# What Makes a Nanobody Design Better Against VirB7?

The target is the putative type IV secretion system lipoprotein VirB7 from Flavobacteriales; the sequence may be one domain of it: MKKILFLFVFILSLTSCSLEDDAPSFYYEILPIESVDMPEEFVLGETYTIYVSYYKPSGCYVFNDFYYDSELNQRTIAVINTVYPEQNCTQSATLEEVSFNFMVNSNGTYVFRFWQGEDENGNDLYYIVEIPVVE

The starting nanobody, numbered sequentially along the chain: QVKLQQSGGGLVQPGGSLRLSCAASESISSLNVLGWYRQAPGNQRELVATILDERSINYADSVKGRFTISRDNAKNTVYLQMNNLEPGDTAVYYCNLRRRRFSQGPVDYWGQGTQVTVSS

Predicted complex (target, then binder):
Amino acid sequence: MKKILFLFVFILSLTSCSLEDDAPSFYYEILPIESVDMPEEFVLGETYTIYVSYYKPSGCYVFNDFYYDSELNQRTIAVINTVYPEQNCTQSATLEEVSFNFMVNSNGTYVFRFWQGEDENGNDLYYIVEIPVVE
Amino acid sequence: QVKLQQSGGGLVQPGGSLRLSCAASESISSLNVLGWYRQAPGNQRELVATILDERSINYADSVKGRFTISRDNAKNTVYLQMNNLEPGDTAVYYCNLRRRRFSQGPVDYWGQGTQVTVSS
Repeated sequence: MKKILFLFVFILSLTSCSLEDDAPSFYYEILPIESVDMPEEFVLGETYTIYVSYYKPSGCYVFNDFYYDSELNQRTIAVINTVYPEQNCTQSATLEEVSFNFMVNSNGTYVFRFWQGEDENGNDLYYIVEIPVVE
Repeated sequence: QVKLQQSGGGLVQPGGSLRLSCAASESISSLNVLGWYRQAPGNQRELVATILDERSINYADSVKGRFTISRDNAKNTVYLQMNNLEPGDTAVYYCNLRRRRFSQGPVDYWGQGTQVTVSS
């Protein structure tokens, strides 16, 4: 009786751990950036924390990572969310702030392009910030 | 305004392979999310795979390890390589392009659908 009950509890513990590893259904969405907090200039060799604000359309959205493309001194930034459509989610939009670290390793002016969606013709819209480097 | 033209598909034996293609009539931004969905008779349309870039790829658990999504931005085309096909993969497959207009929600564009049949 006790040995059988103990074995049954042990088996249930193992199966519960395995079941919790299965990911729920999800997909990715890119969300338009609302605003950014950028310094007026960079100091060569310094690392800066760049804060980005955007709206989550609902409680189904979870910040995943930044889309980040680098070409010379140009940086293209977009916000990626993971969307869990099968969860019971709040239906109101909320403003969220996220950040990434940026190491200044070039002495040329940086051009940041923060993605803000598409226009009526399907062209990408960017908020452009040019940051000079000193020292 | 964007048209998605699918090709590939057909009848294949279990264990076989197929490659689906979907070409857009206009340029696709590197910031557009592309995907493949499928729908079997009597079921809802379900996600198969999505891609933004090489670091942002998602697969349904049922196809992980067997299917590979990829994109060729120069050709405005998304692909689905399907290996080790099973009868449960039988469905109509749809490619998807998701765009987001400024200050608006997402807009989805769908291909016409391609039948994939896996039969013994």

Every structure and every binding outcome described here is computed; none has been measured in a laboratory.

## 1. Leu31Lys, Thr50Arg and Asn58Asp

What happens when three residues in the first two binding loops become charged? In CDR1, the binder's Leu31 packs against the target's Ile30, Tyr67, Trp115 and Tyr126. In CDR2, Thr50 only grazes Tyr27 and Tyr28, while Asn58 packs on Phe26 and Tyr28 and hydrogen-bonds to the backbone of Phe26.

The triple replacement is inferior by the score, so the starting design remains the current lead. The model finds no dependable placement for it, and no new contacts can be read. A likely factor is the charge that Lys31 brings to a largely greasy, aromatic patch, though the three changes cannot be separated.

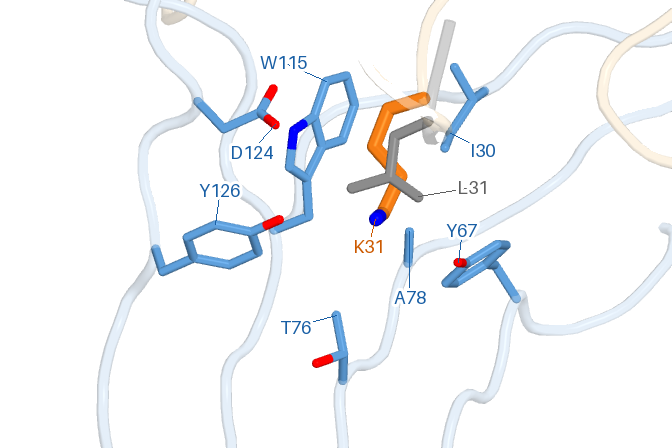
Close-up of Leu31Lys, with the old side chain in gray, the new one in orange and target residues including Ile30, Tyr67, Trp115 and Tyr126 in blue. Each close-up shows one of several predicted models, with close polar atoms joined by dashes; the text counts only contacts that most of the models share.

## 2. Arg55Lys and Ser56His

Can two neighbors in CDR2 do more than they do now? The binder's Arg55 makes only slight contact with the target's Asp65, Phe66 and Tyr68, and Ser56 does little more against Tyr28 and Ile80.

By the score, this pair is superior, and it becomes the current lead. His56 now packs on Tyr28 and Ile80 and hydrogen-bonds to Asn64, while Lys55 holds no steady contact. Elsewhere, Arg100 gains a hydrogen bond to Tyr61, and Asn58 loses its packing on Tyr28. The larger, ring-bearing His probably helps by filling space that Ser leaves open.

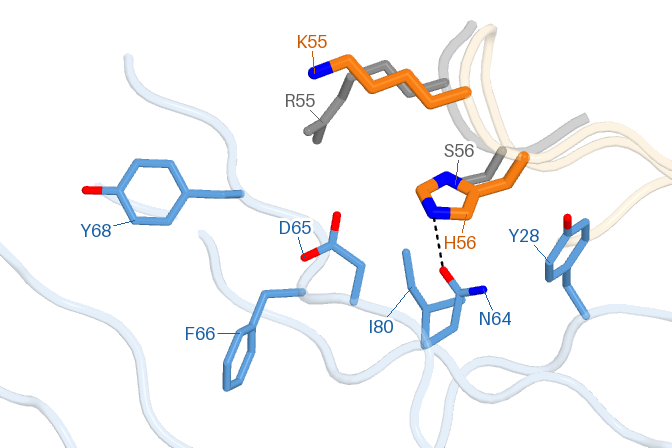
Close-up of Ser56His and Arg55Lys, with target residues including Tyr28, Asn64, Asp65 and Ile80.

## 3. His56Tyr and Arg98Asn

Would a different ring serve at position 56 while a charge is removed from CDR3? His56 has the contacts just described. The binder's Arg98 packs on the target's Tyr27 and Glu29, hydrogen-bonds to Tyr27 and forms a salt bridge with Glu29.

The answer is an inferior design by the score, and the current lead stays. Tyr56 keeps the packing but trades its hydrogen bond to Asn64 for one to Asp65. Asn98 barely reaches Glu29, and Ser30 loses its hydrogen bond to Tyr67. The lost salt bridge may contribute, since Asn carries no charge.

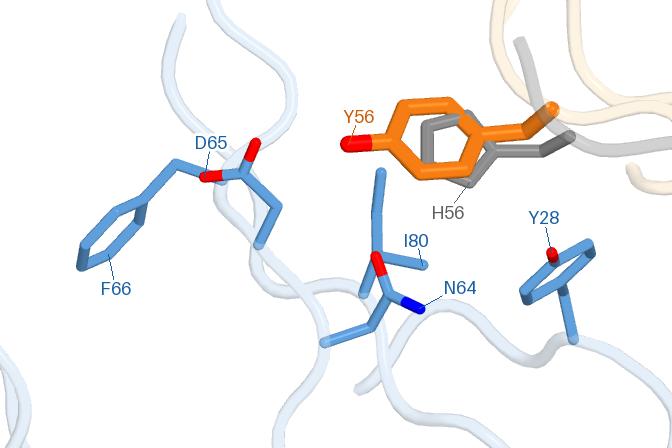
Close-up of His56Tyr, with target residues including Tyr28, Asn64, Asp65 and Ile80.

## 4. Leu52Thr, Ile57Arg and Phe102Tyr

How much does the greasy character of CDR2 matter? The binder's Leu52 packs on the target's Ile30 and Ile80, and Ile57 just brushes Tyr28. In CDR3, Phe102 packs on Gln116 and Leu125 and pairs backbone to backbone with Glu118.

This design scores as inferior, leaving the current lead in place. Thr52 keeps Ile30 and adds Tyr28 but loses Ile80; Arg57 still only brushes Tyr28, and Tyr102 repeats every contact of Phe102. Thr is smaller and more polar than Leu, which plausibly weakens the packing here.

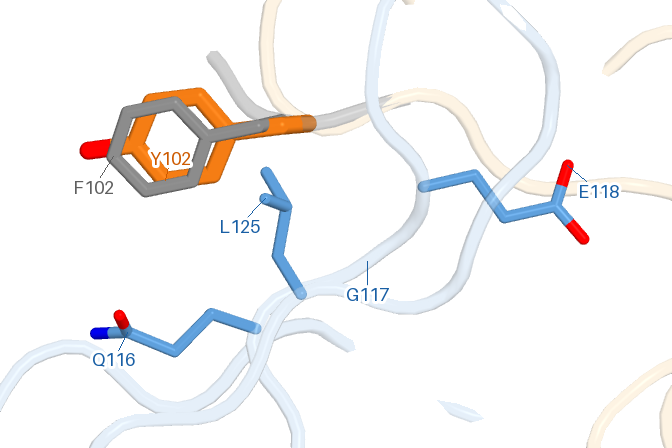
Close-up of Phe102Tyr, with target residues Gln116, Gly117, Glu118 and Leu125.

## 5. Asn32Asp, Thr50Leu and Arg98Ala

What if the charges facing the target's acidic residues change? The binder's Asn32 hydrogen-bonds to the target's Glu118, Thr50 packs on Tyr27, and Arg98 holds Tyr27 and Glu29 as before.

Far inferior by the score, the triple replacement is set aside. The model gives no trustworthy placement, so its contacts remain unknown. One plausible problem is Asp32, whose negative charge would sit near the like-charged Glu118.

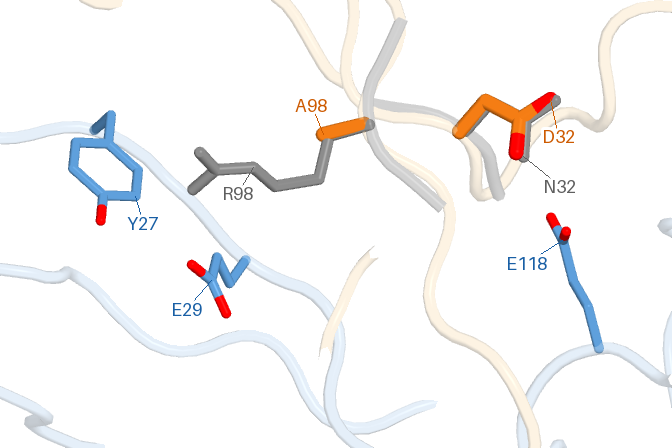
Close-up of Arg98Ala and Asn32Asp, with the variant laid onto the earlier design's pose and target residues Tyr27, Glu29 and Glu118.

## 6. Val33Ile, Phe102Tyr and Asp108His

Does Phe102Tyr fare differently in new company? Phe102 has its earlier contacts with the target's Gln116, Glu118 and Leu125. The binder's Val33, in CDR1, packs on Tyr28, while Asp108, in CDR3, has no steady target contact.

The combination is superior by the score and becomes the current lead. Ile33 packs on Glu29, Tyr102 keeps the contacts of Phe102, and His108 gains nothing steady. Around them, Leu47 picks up Pro24, Arg98 moves its hydrogen bond from Tyr27 to the backbone of Tyr28, and Arg100 loses Tyr61. The contacts don't show which change deserves the credit.

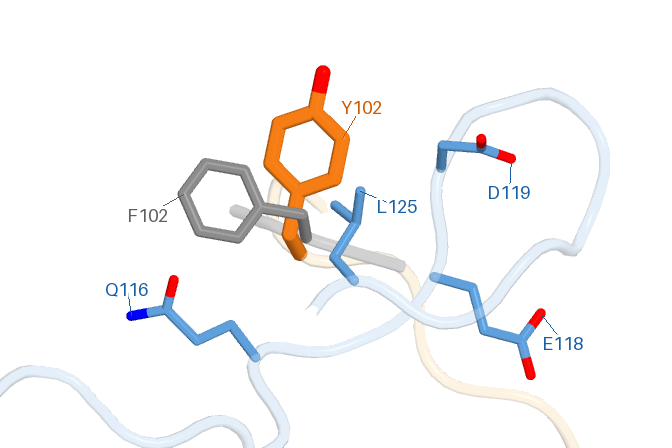
Close-up of Phe102Tyr, with target residues Gln116, Glu118, Asp119 and Leu125.

## 7. Asp53Asn, Arg98Asn and Pro106Ala

Can the binder shed two charges and a proline? Asp53, in CDR2, barely meets the target's Tyr67. In CDR3, Arg98 packs on Tyr27 and hydrogen-bonds to the backbone of Tyr28, and Pro106 lightly touches Glu29.

By the score, this design is level with the current lead, which is kept. Asn98 hydrogen-bonds to Glu29, while Asn53 and Ala106 touch what their predecessors touched. Arg100 gains Trp115 and the backbone of Ile30 but loses Leu31. Asn98 is uncharged yet polar, which may be why it still finds a partner.

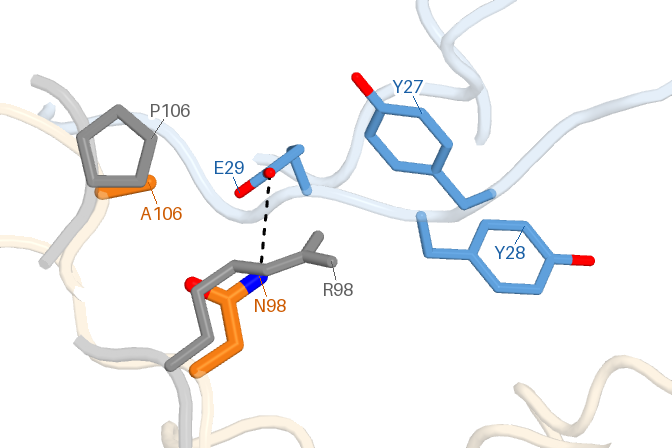
Close-up of Arg98Asn and Pro106Ala, with target residues Tyr27, Tyr28 and Glu29.

## 8. Leu52Met, Tyr59Ile and Arg98Lys

Will near relatives do at positions 52 and 98? The binder's Leu52 packs on the target's Ile30 and Ile80, Tyr59 slightly touches Pro24, and Arg98 packs on Tyr27 and bonds to the backbone of Tyr28.

They score as inferior together, and the current lead stands. Met52 keeps both isoleucines, Ile59 loses its slight contact, and Lys98 keeps the hydrogen bond but not the packing on Tyr27. These small losses only partly explain the result.

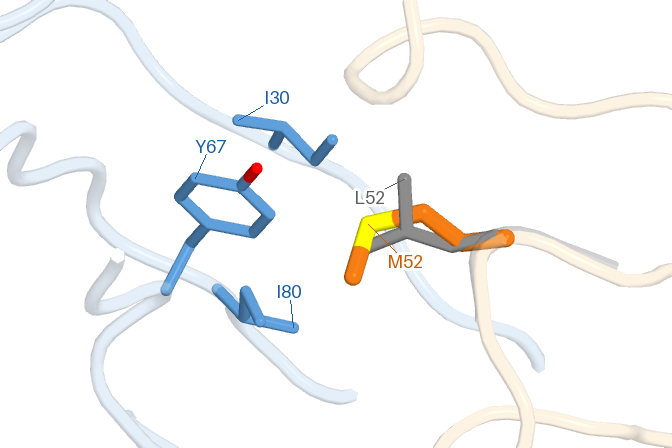
Close-up of Leu52Met, with target residues Ile30, Tyr67 and Ile80.

## 9. Leu52Ile, Arg98Asn and Val107Thr

What does a branched side chain at position 52 do, alongside Asn98? Leu52 and Arg98 have the contacts just given, and the binder's Val107 has no steady one with the target.

Here the score is far superior, and the design becomes the current lead. Ile52 packs on Tyr67 as well as Ile30 and Ile80, Asn98 bonds to the backbone of Tyr28, and Thr107 stays without steady contact. The whole pose shifts: Ser30 now packs on and hydrogen-bonds to Glu118, and the backbone of Leu31 bonds to Asp124. Some older CDR1 contacts disappear. Ile stays as greasy as the site seems to want, but the shift prevents assigning credit.

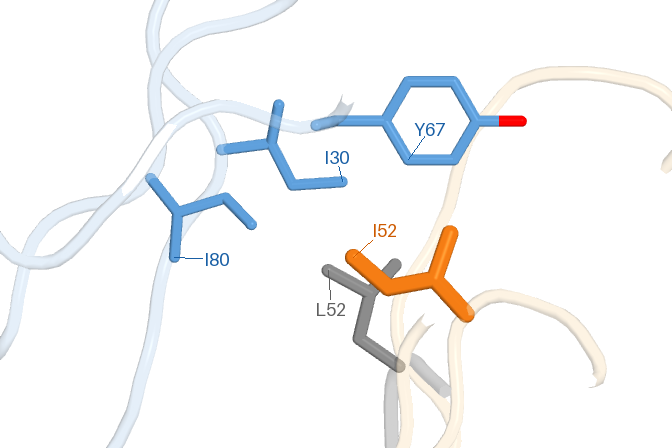
Close-up of Leu52Ile, with target residues Ile30, Tyr67 and Ile80.

## 10. Asp53Asn, His56Asn and Pro106Ala

Is Asp53 a liability in the shifted pose? It hydrogen-bonds to and packs on the target's Tyr67, but lies near the like-charged Asp69. The binder's His56 packs on Tyr67 and bonds to the backbone of Tyr68; Pro106 packs on Glu29.

The replacements prove far inferior by the score, so the current lead holds. Asn53 and Ala106 preserve the main contacts, but Asn56 only skims its surroundings. Ser30 loses Glu118, and Leu31 loses its backbone bond to Asp124. Losing the ring of His56 is one likely cost.

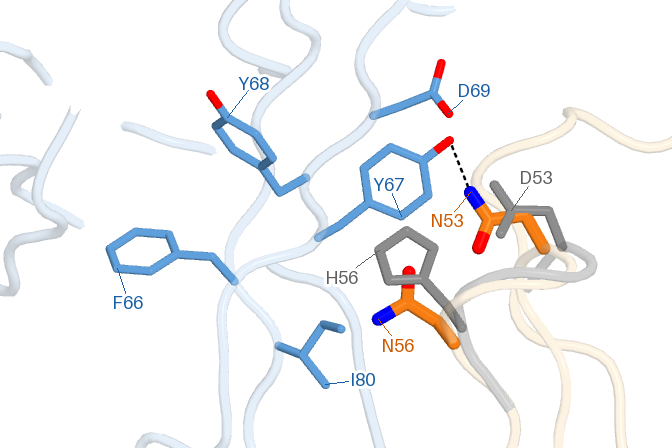
Close-up of His56Asn and Asp53Asn, with target residues including Tyr67, Tyr68, Asp69 and Ile80.

## 11. Ile33Val, Asp53Asn and His56Ser

What if the side chains at 33 and 56 shrink? The binder's Ile33 packs on the target's Tyr28, Glu29 and Ile30; Asp53 and His56 have the contacts described above.

This is again a far inferior design by the score, and the current lead is unchanged. Val33 loses Glu29, and Ser56 keeps Tyr67 but not the backbone of Tyr68. Asn53 holds on to Tyr67, and Lys55 even gains a salt bridge with Asp69. Smaller side chains probably cover less of the target.

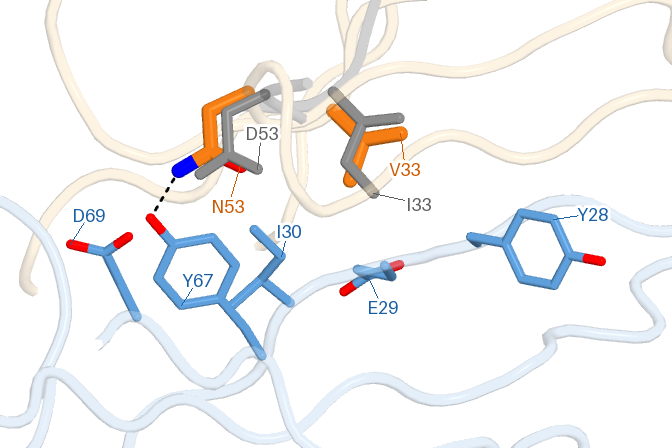
Close-up of Ile33Val and Asp53Asn, with target residues including Tyr28, Glu29, Ile30 and Tyr67.

## 12. Ser30Val, Leu31Gly and Asp53Trp

Can bulk at position 53 make up for a bare position 31? The binder's Ser30 packs on and hydrogen-bonds to the target's Glu118, and Leu31 packs on Ile30, Tyr67 and Trp115 besides its backbone bond to Asp124. Asp53 holds Tyr67.

Not by the score, which is far inferior; the current lead remains. Val30 turns to Tyr67 and Asp124, Gly31 keeps only the backbone bond, and Trp53 packs on Tyr67 without the hydrogen bond. Gly has no side chain to cover the greasy patch, a probable part of the loss.

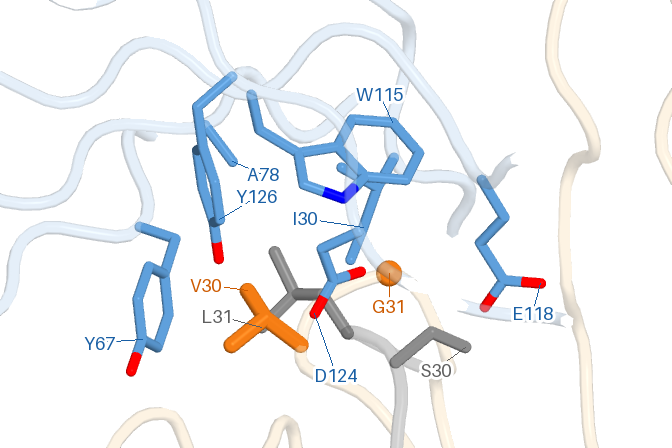
Close-up of Leu31Gly and Ser30Val, with target residues including Ile30, Tyr67, Trp115 and Glu118.

## 13. Asn32Ser, Asp53Asn and Pro106Ala

Does a smaller polar residue suit position 32? The binder's Asn32 now barely touches the target's Ile30, Asp53 holds Tyr67, and Pro106 packs on Glu29.

The trio is inferior by the score and is not carried forward. Ser32 gains a hydrogen bond to Glu118, Asn53 keeps its bond to Tyr67 but not the packing, and Ala106 still packs on Glu29. Meanwhile Ser30 loses Glu118 and Leu31 its backbone bond to Asp124. The new bond may simply not repay those losses.

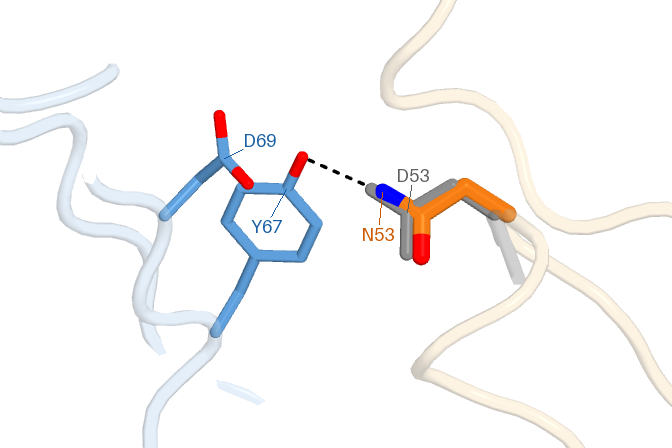
Close-up of Asp53Asn, with target residues Tyr67 and Asp69.

## 14. Ser30Ala and Ile52Tyr

What becomes of CDR1 without the hydroxyl of Ser30, and of CDR2 with a ring at 52? The binder's Ser30 contacts the target's Glu118, and Ile52 packs on Ile30, Tyr67 and Ile80.

Both changes together are far inferior by the score, and the current lead survives. Ala30 has no steady contact, and Tyr52 loses Ile30. New hydrogen bonds from Ser29 to Asp124 and Asn32 to Glu118 don't rescue the prediction. Ala cannot hydrogen-bond through its side chain, which likely matters.

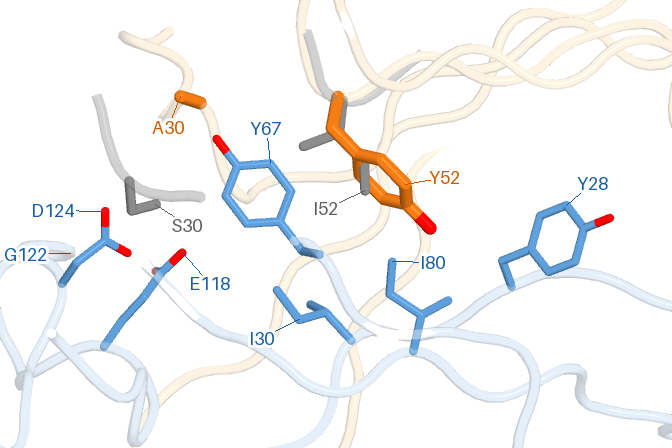
Close-up of Ile52Tyr and Ser30Ala, with target residues including Ile30, Tyr67, Ile80 and Glu118.

## 15. Ser30Asn, Leu31Trp and Asn58Lys

Is more contact always better? The binder's Ser30 and Leu31 have the contacts described above, and Asn58 packs on the target's Tyr28.

Despite a wealth of new contacts, the design is inferior by the score, and the current lead stays. Trp31 spreads over Ile30, Tyr67, Trp115 and several neighbors, Lys58 adds a hydrogen bond to Asn64, and Lys55 pairs with Asp69. But Asn30 loses Glu118, and so does the salt bridge of Arg99. That lost charge pairing may outweigh the gains.

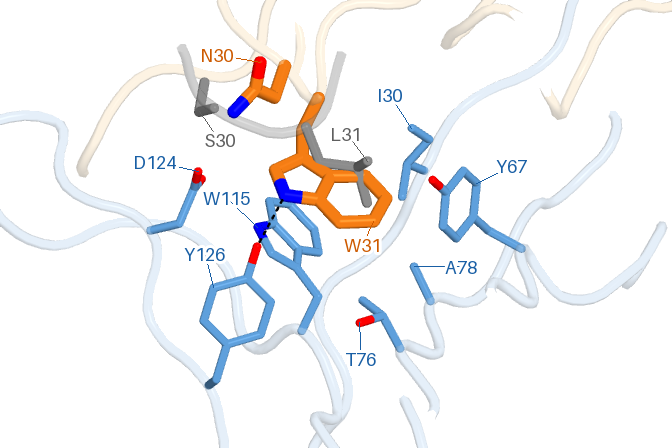
Close-up of Leu31Trp and Ser30Asn, with target residues including Ile30, Tyr67, Trp115 and Tyr126.

## 16. Asp53Phe, His56Met and Tyr102Lys

Could greasier CDR2 residues and a charged position 102 work together? The binder's Asp53 and His56 both engage the target's Tyr67, and Tyr102 packs on Leu125 and pairs backbone to backbone with Glu118.

By the score the result is inferior, and the current lead is kept. Phe53 barely touches Tyr67, Met56 packs on Tyr67 and Ile80 but loses the backbone of Tyr68, and Lys102 keeps its backbone pairing. Ile52 drops Ile30. Phe and Met cannot replace the polar contacts of Asp and His, a likely weakness.

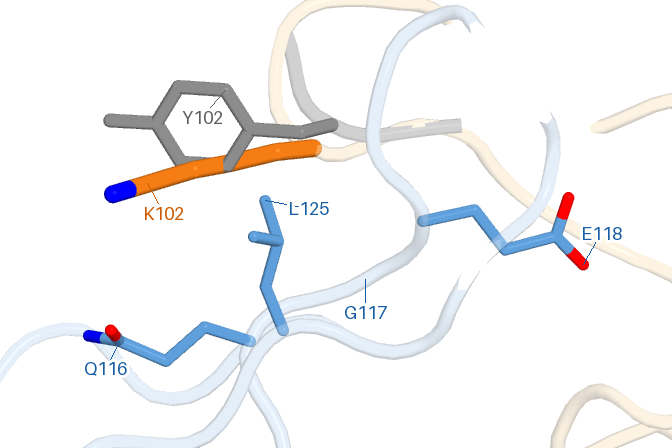
Close-up of Tyr102Lys, with target residues Gln116, Gly117, Glu118 and Leu125.

## The best design

The design from section 9 is the overall best, far superior to the start by the score, with a confidently predicted interface: QVKLQQSGGGLVQPGGSLRLSCAASESISSLNILGWYRQAPGNQRELVATIIDEKHINYADSVKGRFTISRDNAKNTVYLQMNNLEPGDTAVYYCNLNRRRYSQGPTHYWGQGTQVTVSS

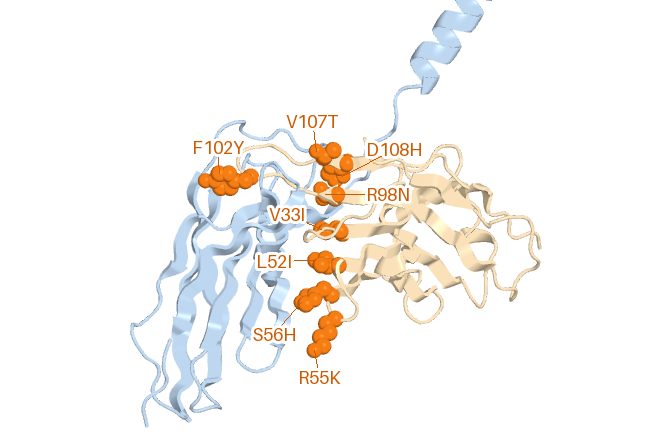
The whole final complex, with the target in pale blue, the binder in pale orange and the side chains that differ from the start as orange spheres.

## What this target wants from a binder

The predictions favor a greasy center with polar and charged contacts around it. Leu31 and Ile52 cover the target's Ile30 and Tyr67, and Ile33 supports them. At 31, Lys, Gly and Trp all accompany inferior scores; at 52, so do Thr, Met and Tyr.

Around that center, Ser30 suits Glu118, and His56 combines packing with a hydrogen bond. Asp53 seems worth keeping despite nearby Asp69: Asn there is level at best, and only in the earlier pose. Position 98 depends on its surroundings, since Asn appears in inferior, level and far superior designs. Arg99 and Arg100, never replaced, offer positive charge to the target's Glu118 and Glu29.

The predictions advise against charge or a missing side chain at 31, negative charge at 32, and small residues at 56. They also warn against counting contacts alone. Because the replacements were always made in groups, each of these lessons is a lead to test singly, not a settled rule.